Student: Which surface does this nanobody cover on Longitudinals lacking protein-like, from Chrysomelidae?

Target sequence: MEDSELFGLRWDNYQSNLAASLYSLYKDMELCDVTISADGKSLRAHKNVLSVCSPYFKELFMANPGKDTTIILHGVDYNTLCSILEFIYQGEVTICQEEYEQFIRVAETLKLQGPTNNSSSLSSVNWIYNIGFTFIKM

Starting nanobody: QVQLVESGGGLVRPGGSLRLSCAASGSISDFQYMGWYRQAPGKQRELVARIRILGGTYYADSVKGRFTISRDNAKNAVYLQMNSLKPEDTAVYYCNAFEGFSDGTQYWGQGTQVTVSS

Predicted complex (target, then binder):
């Protein structure tokens, strides 16, 4: 039995390039299959990206398959929705201290893996969250 | 390297209006956040308004209802419409941009003076 010669092929920076490409699709509203609405304003997103980051969305979309869905987030301002989606697509976000409480409340409601109700101090020059990722200091 | 250039500052009487512009040397569609900060003499720089790539806005309480931030990706520009100006709005206003995903790099303009006085 002759073995064929094996070739190993690698796509360099595959994970980071994939993440950046999904964010580009989001920014350009391309290939979107769900609408998220808050405070009377809407944006488009991708069910698969939302589902892998949020068990809440995963369960919702599995229960309602095969349709372009609109999700209405009651009691959430549009800026908070934007910051949540930026966090989902990039794994990081910059928010003002005044936005922190609503951001965390929405993140907990969506069961995002990452942000917690950590009582660590907050400041205008420090962004601290306890999700197992390095925070970004502004 | 991105450069931000502010314009539109000046002297105005209380109750007047000014429109600040910030032009970027690169595409602003690469910035997640752009905004305006201000610094009065002897005070810390404070956030005035911020706008996200898809239009989410934040305003400091002191300017809500009087100032409007907007973003024009085609013109690579961010604007601050300032209405009903008060003497306490006197400051140097700085344009700011945050690149986001790639490295968290911030860019700052040189600032434009806004003076509100009789």
């Amino acid at each position: 039995m002759e073995d064929s010669e094996l070739f190993g092929l690698r796509w360099d920076n595959y994970q980071s390039n994939l993440a950046a490409s999904l964010y580009s699709l989001y920014k350009d509203m391309e290939l979107c299959d769900v609408t998220i609405s808050a405070d009377g304003k809407s944006l488009r997103a991708h069910k698969n990206v939302l589902s892998v980051c949020s068990p809440y969305f995963k369960e919702l979309f599995m229960a309602n398959p095969g349709k372009d869905t609109t999700i209405i987030l009651h009691g959430v301002d549009y800026n908070t929705l934007c910051s949540i989606l930026e966090f989902i697509y990039q794994g990081e976000v910059t928010i003002c201290q005044e936005e922190y409480e609503q951001f965390i409340r929405v993140a907990e409601t969506l069961k995002l893996q990452g942000p917690t109700n950590n009582s660590s101090s907050l400041s205008s020059v420090n962004w601290i969250y306890n999700i197992g990722f390095t925070f970004i200091k502004m | 390297q991105v450069q931000l250039v502010e314009s539109g500052g000046g002297l105005v009487r209380p109750g007047g209006s000014l429109r600040l512009s910030c032009a970027a040397s690169g595409s602003i569609s690469d910035f997640q956040y752009m905004g305006w900060y201000r610094q009065a003499p002897g005070k810390q720089r404070e956030l005035v308004a911020r706008i996200r790539i898809l239009g989410g806005t934040y305003y400091a309480d002191s300017v809500k209802g009087r100032f409007t931030i907007s973003r024009d990706n085609a013109k690579n520009a961010v604007y601050l419409q300032m209405n009903s100006l008060k003497p306490e709005d006197t400051a140097v206003y700085y344009c700011n941009a945050f690149e986001g995903f790639s490295d968290g790099t911030q860019y700052w303009g040189q600032g434009t003076q806004v003076t509100v006085s009789s």

Tutor: It covers a helical patch including target Y26, Y78 and E86, and the loop around T94. Numbering runs sequentially along each chain, without an antibody scheme. All structures and outcomes here are computed, not measured. Each mutant is compared with the template, the best design so far.

Student: What does Q32->F + G56->I + F101->H do to the nanobody?

Tutor: It is predicted to diminish binding. Binder Q32 hydrogen-bonds to target Q90, which a phenylalanine side chain cannot do, while G56 and F101 only graze the target. The mutant has no reliable pose, so the cause stays open.

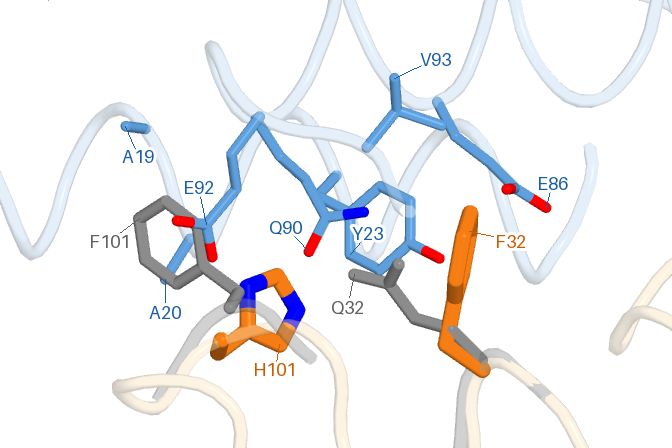
Q32->F and F101->H near target Q90 and E92, overlaid on the earlier pose, with old side chains gray, new ones orange and target residues blue. Here and below, any dashes link polar atoms that lie close in one sampled model; the text counts only contacts that most of the models share.

Student: And F98->L + Q106->H, in CDR3?

Tutor: Predicted binding diminishes, and the placement becomes uncertain. Binder F98 only brushes target T94 and Q106 has no lasting contact, so the old contacts explain little.

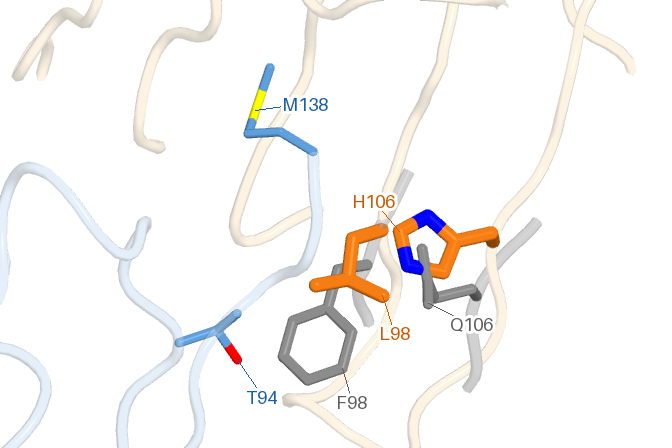
F98->L and Q106->H with target T94 and M138.

Student: What about R50->A + G56->N + G100->D?

Tutor: These are expected to diminish binding, with no dependable pose. All three binder positions touch the target only lightly. Replacing glycines might strain the loops, but that is inference.

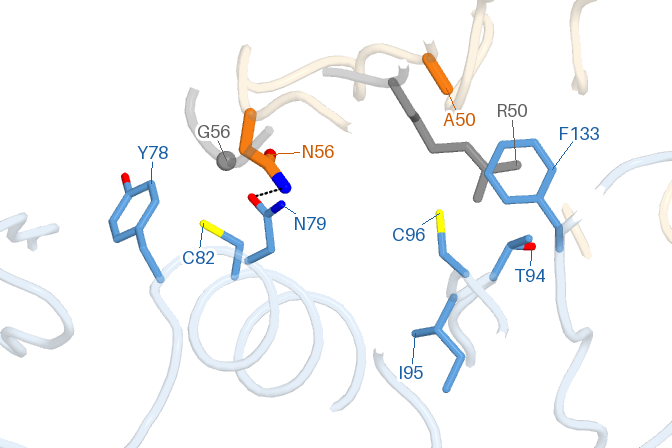
G56->N and R50->A near target Y78, N79, C82 and T94.

Student: How does L54->M + Y58->L + Q106->M fare?

Tutor: It is predicted to boost binding and becomes the template. Binder M54 keeps leucine's packing on target Y26 and backbone hydrogen bond to Y78, and also reaches K27 and L43, plausibly because it is longer and more flexible. Binder L58 still lies against target E98 and E99, without tyrosine's hydrogen bond or its contact with C96. M106 makes no stable contact, while binder Q32 and F98 now engage target T94. No swap can claim the gain alone.

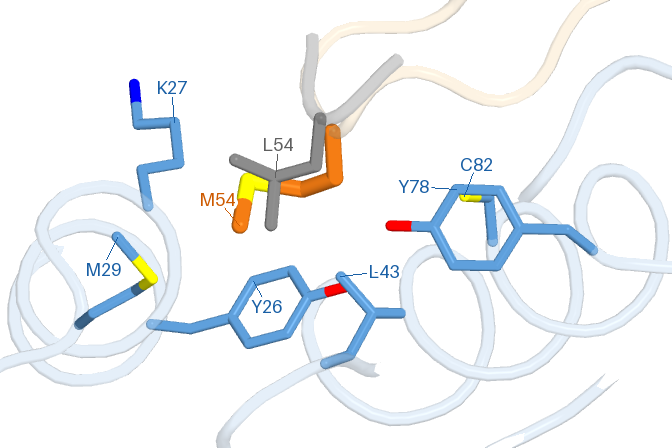
L54->M among target Y26, K27, L43 and Y78.

Student: What happens with Y33->W + R52->I?

Tutor: Binding is predicted to diminish sharply. In the template, binder Y33 has no persistent contact, but R52 forms salt bridges with target E86 and E99 and hydrogen-bonds to N79 and the T94 backbone. Isoleucine can replace none of that, a likely cause, though no trustworthy pose emerges.

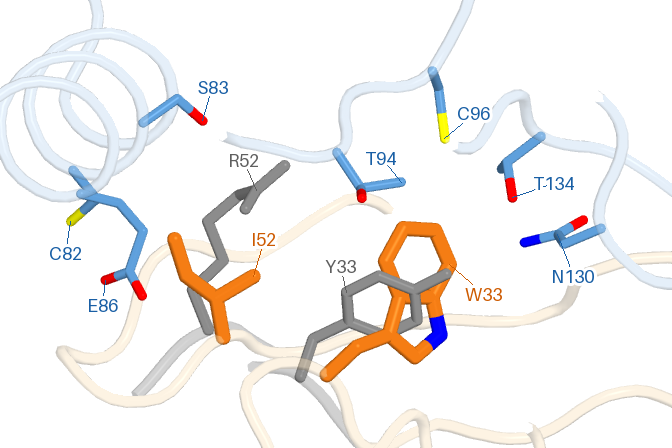
R52->I and Y33->W near target S83, E86 and T94.

Student: And M54->L + G56->T?

Tutor: The pair is expected to diminish binding greatly, leaving the pose unresolved. Leucine may give up methionine's reach, and threonine adds a branched side chain where binder G56 skims target Y78, N79 and C82.

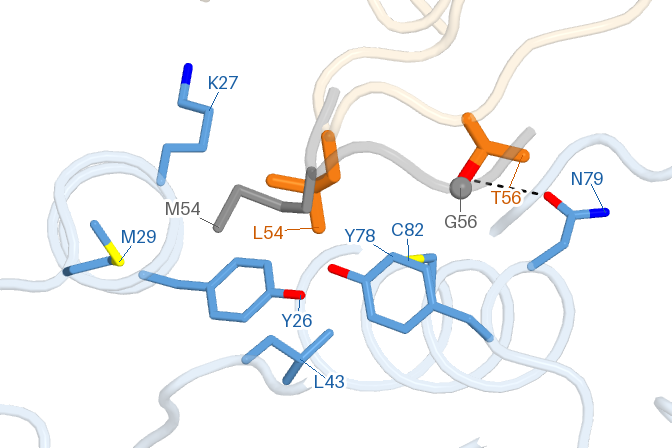
M54->L and G56->T beside target Y26, L43, Y78 and C82.

Student: What of R50->Q + R52->T + F98->I?

Tutor: Predicted binding diminishes steeply, again without a credible pose. The binder loses two positive charges near an acidic patch, including R52's salt bridges, and the ring that rests on target T94. Any of these could matter.

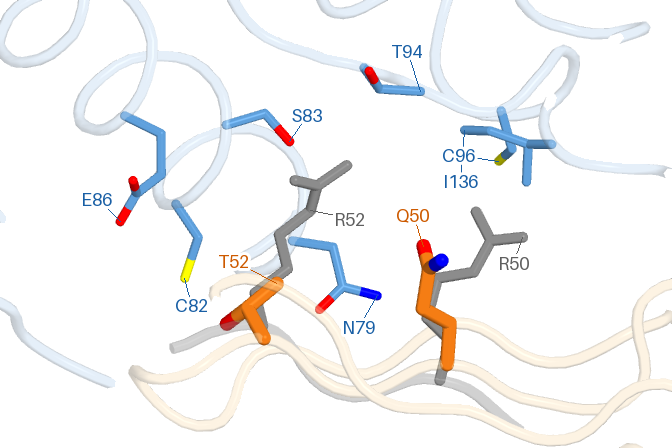
R52->T and R50->Q near target E86, T94 and C96.

Student: What comes of Y33->F + I53->V?

Tutor: A boost in predicted binding, so both swaps enter the template. Binder F33 settles against target T94, where tyrosine had no steady hold; perhaps the ring fits better without its hydroxyl. V53 keeps isoleucine's contact with target K27. Binder R52 also trades its links to target N79 and E99 for a hydrogen bond to S83.

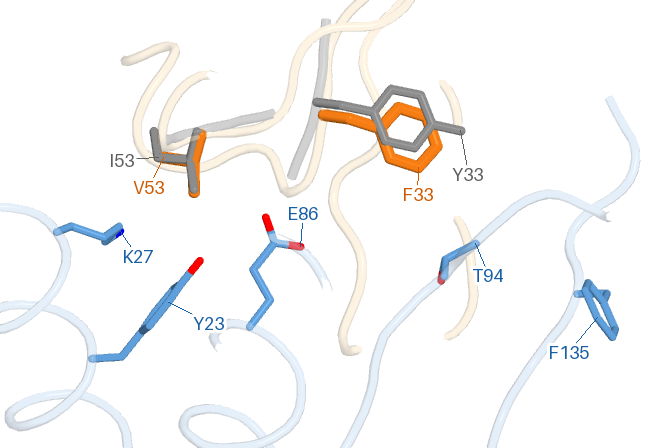
I53->V and Y33->F with target K27, E86 and T94.

Student: How about G56->L + F98->I + G104->L?

Tutor: They are predicted to diminish binding markedly, and no convincing pose remains. Binder F98 had been lying against target T94 and I136, and leucine at 56 may crowd target Y78, N79 and C82. Binder G104 had no regular contact to lose.

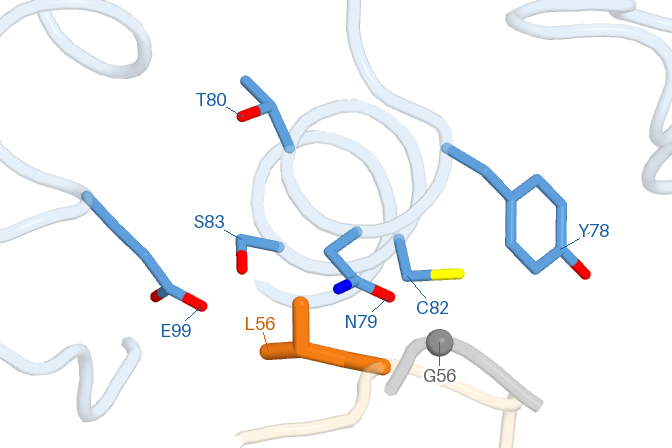
G56->L near target Y78, N79 and C82.

Student: And M54->L + L58->H + M106->S?

Tutor: This mutant is expected to diminish binding. Binder L54 touches target Y26 and M29 but misses K27 and L43. H58 exchanges packing on target E99 for packing and a hydrogen bond with E98, and position 106 stays unengaged. Binder R52 regains target N79 and E99 while losing S83, and binder S102 bonds to target E92. Those new polar contacts apparently fail to offset the losses.

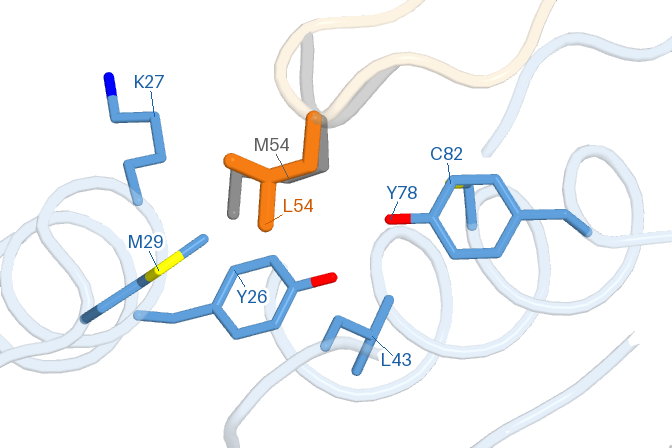
M54->L among target Y26, K27, M29 and L43.

Student: What does G56->A + G104->F do?

Tutor: It strongly diminishes predicted binding. Binder A56 now presses on target Y78, N79 and C82, and F104 reaches target I131. Yet binder F33, R52 and L58 lose their packing on target T94, S83 and E99, respectively. Even a methyl at 56 may wedge the surfaces apart, though F104 could contribute.

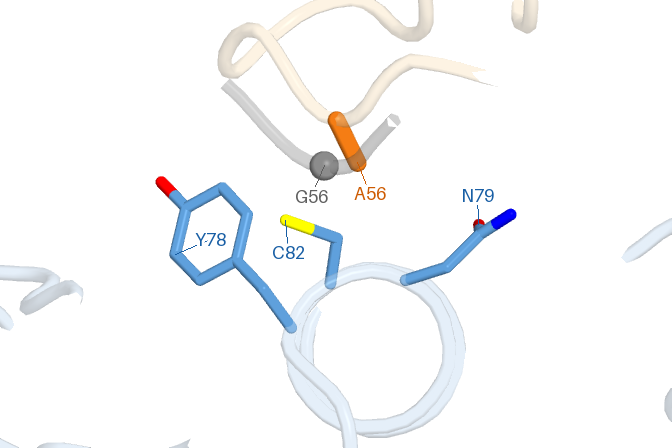
G56->A against target Y78, N79 and C82.

Student: What about S29->F + R52->Q + F98->H?

Tutor: Binding is predicted to diminish. Binder Q52 hydrogen-bonds to target N79 and S83, but the neutral amide gives up the E86 salt bridge and the bond to T94's backbone. Binder F29 loses serine's backbone bond to target K27, and H98 only grazes target T94, where phenylalanine packed.

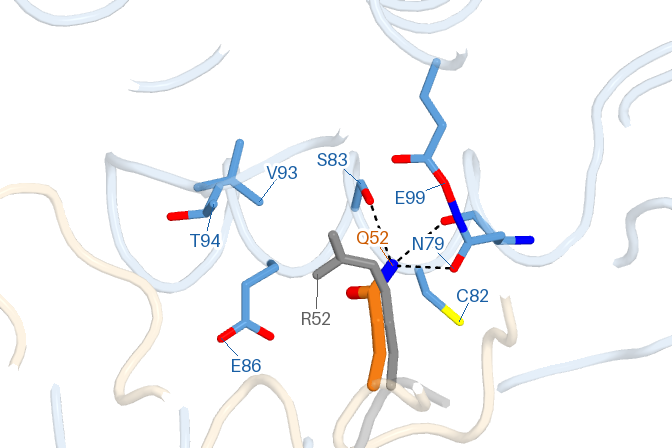
R52->Q near target N79, S83, E86 and T94.

Student: And the binder's own E99->K + F101->Y?

Tutor: They are predicted to boost binding, and the template takes both. At binder position 101, packing on target E92 gives way to a backbone hydrogen bond with it. Position 99 has no steady contact before or after. Lysine might suit this acidic surface at a distance, but the contacts don't establish that.

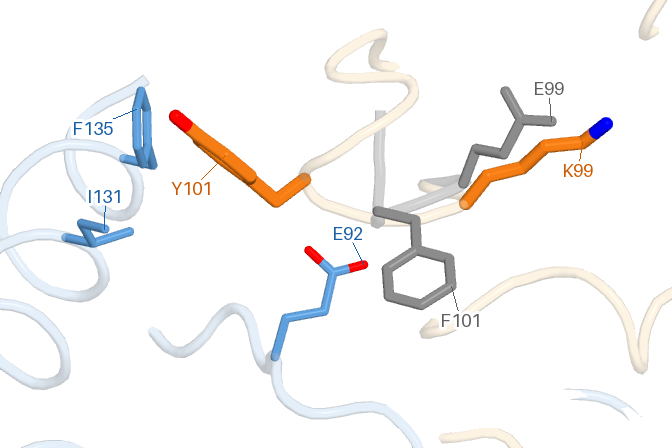
F101->Y and E99->K near target E92, with the old binder overlaid on the new pose.

Student: How does Q32->N + G56->Q turn out?

Tutor: It is expected to diminish binding severely, with no clear pose. Binder Q32 lies against target V93 and hydrogen-bonds to the T94 backbone, which the shorter asparagine may not reach. Position 56 also gains bulk again.

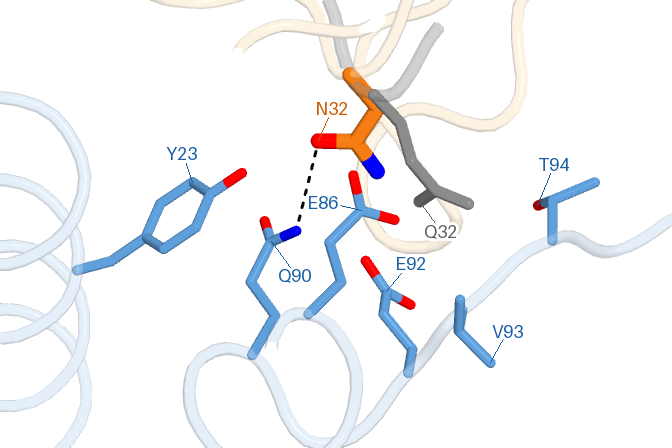
Q32->N near target Q90, V93 and T94.

Student: What about F98->Y + Y101->M?

Tutor: Predicted binding gets a boost, making this the template. Binder Y98 keeps the ring against target T94 and adds a hydrogen bond, presumably through its hydroxyl. M101 retains the backbone bond to target E92 and also packs against it. Binder F33, Y37 and M106 gain contact with target M138 too, so the credit cannot be divided.

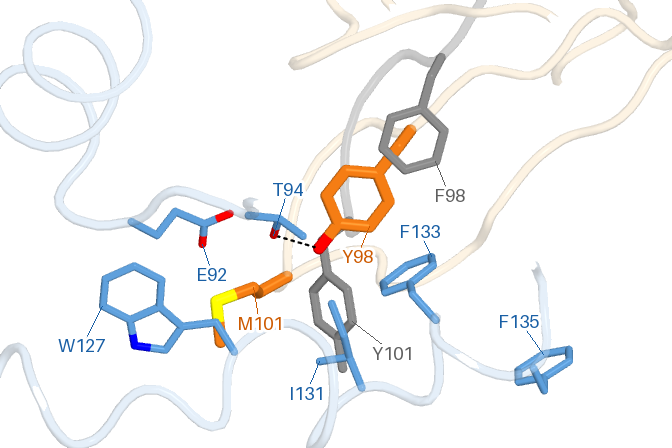
Y101->M and F98->Y with target E92 and T94.

Student: And S29->Q + G56->Q?

Tutor: These are predicted to diminish binding substantially. Binder Q29 keeps the backbone bond to target K27 and adds a hydrogen bond to D28, while Q56 presses on target C82. The pose shifts, breaking binder Y37's contact with target M138, R50's salt bridge with target E99 and R52's bond to target S83. Crowding at 56 is a plausible cause.

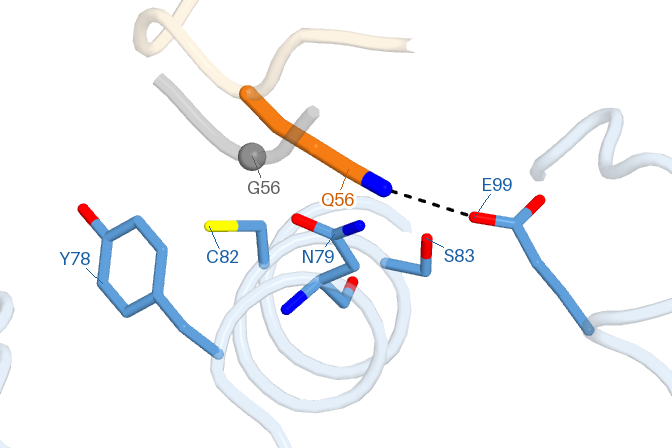
G56->Q near target Y78, N79 and C82.

Student: Which design is best overall?

Tutor: The one carrying Y33->F + I53->V + L54->M + Y58->L + F98->Y + E99->K + F101->M + Q106->M. Its modelled interface is confident, and it is predicted to bind far better than the start.

Final nanobody: QVQLVESGGGLVRPGGSLRLSCAASGSISDFQFMGWYRQAPGKQRELVARIRVMGGTLYADSVKGRFTISRDNAKNAVYLQMNSLKPEDTAVYYCNAYKGMSDGTMYWGQGTQVTVSS

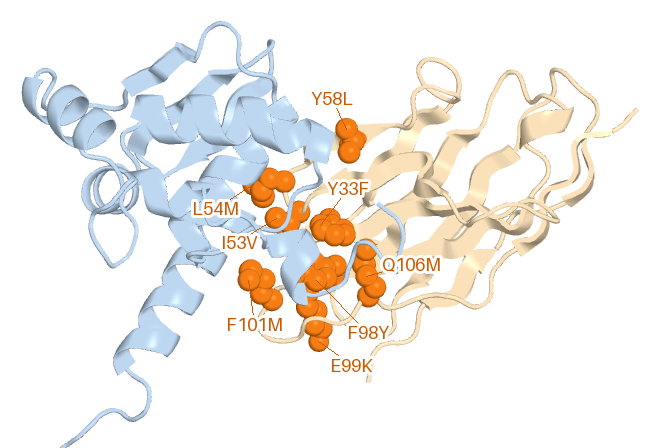
The final complex, with the target pale blue, the binder pale orange and side chains that differ from the start as orange spheres.

Student: So what does this target want from a binder?

Tutor: The predictions favor arginine at binder 52, pairing with target E86 and bonding to S83 and the T94 backbone, alongside R50 pairing with target E99. Around target T94, they favor glutamine at binder 32 and aromatic rings at 33 and 98, best as phenylalanine and tyrosine. Methionine at binder 54 suits target Y26, K27 and L43. Further packing comes from binder V53 on target K27, L58 on E99, M101 on E92, and Y37 and M106 on M138.

They disfavor replacing binder G56, removing R52's charge, or putting leucine, isoleucine or histidine at 98. Those swaps always come with others, so these are patterns, not isolated effects. Extra contacts seem to help little when they cost the ones already holding the interface.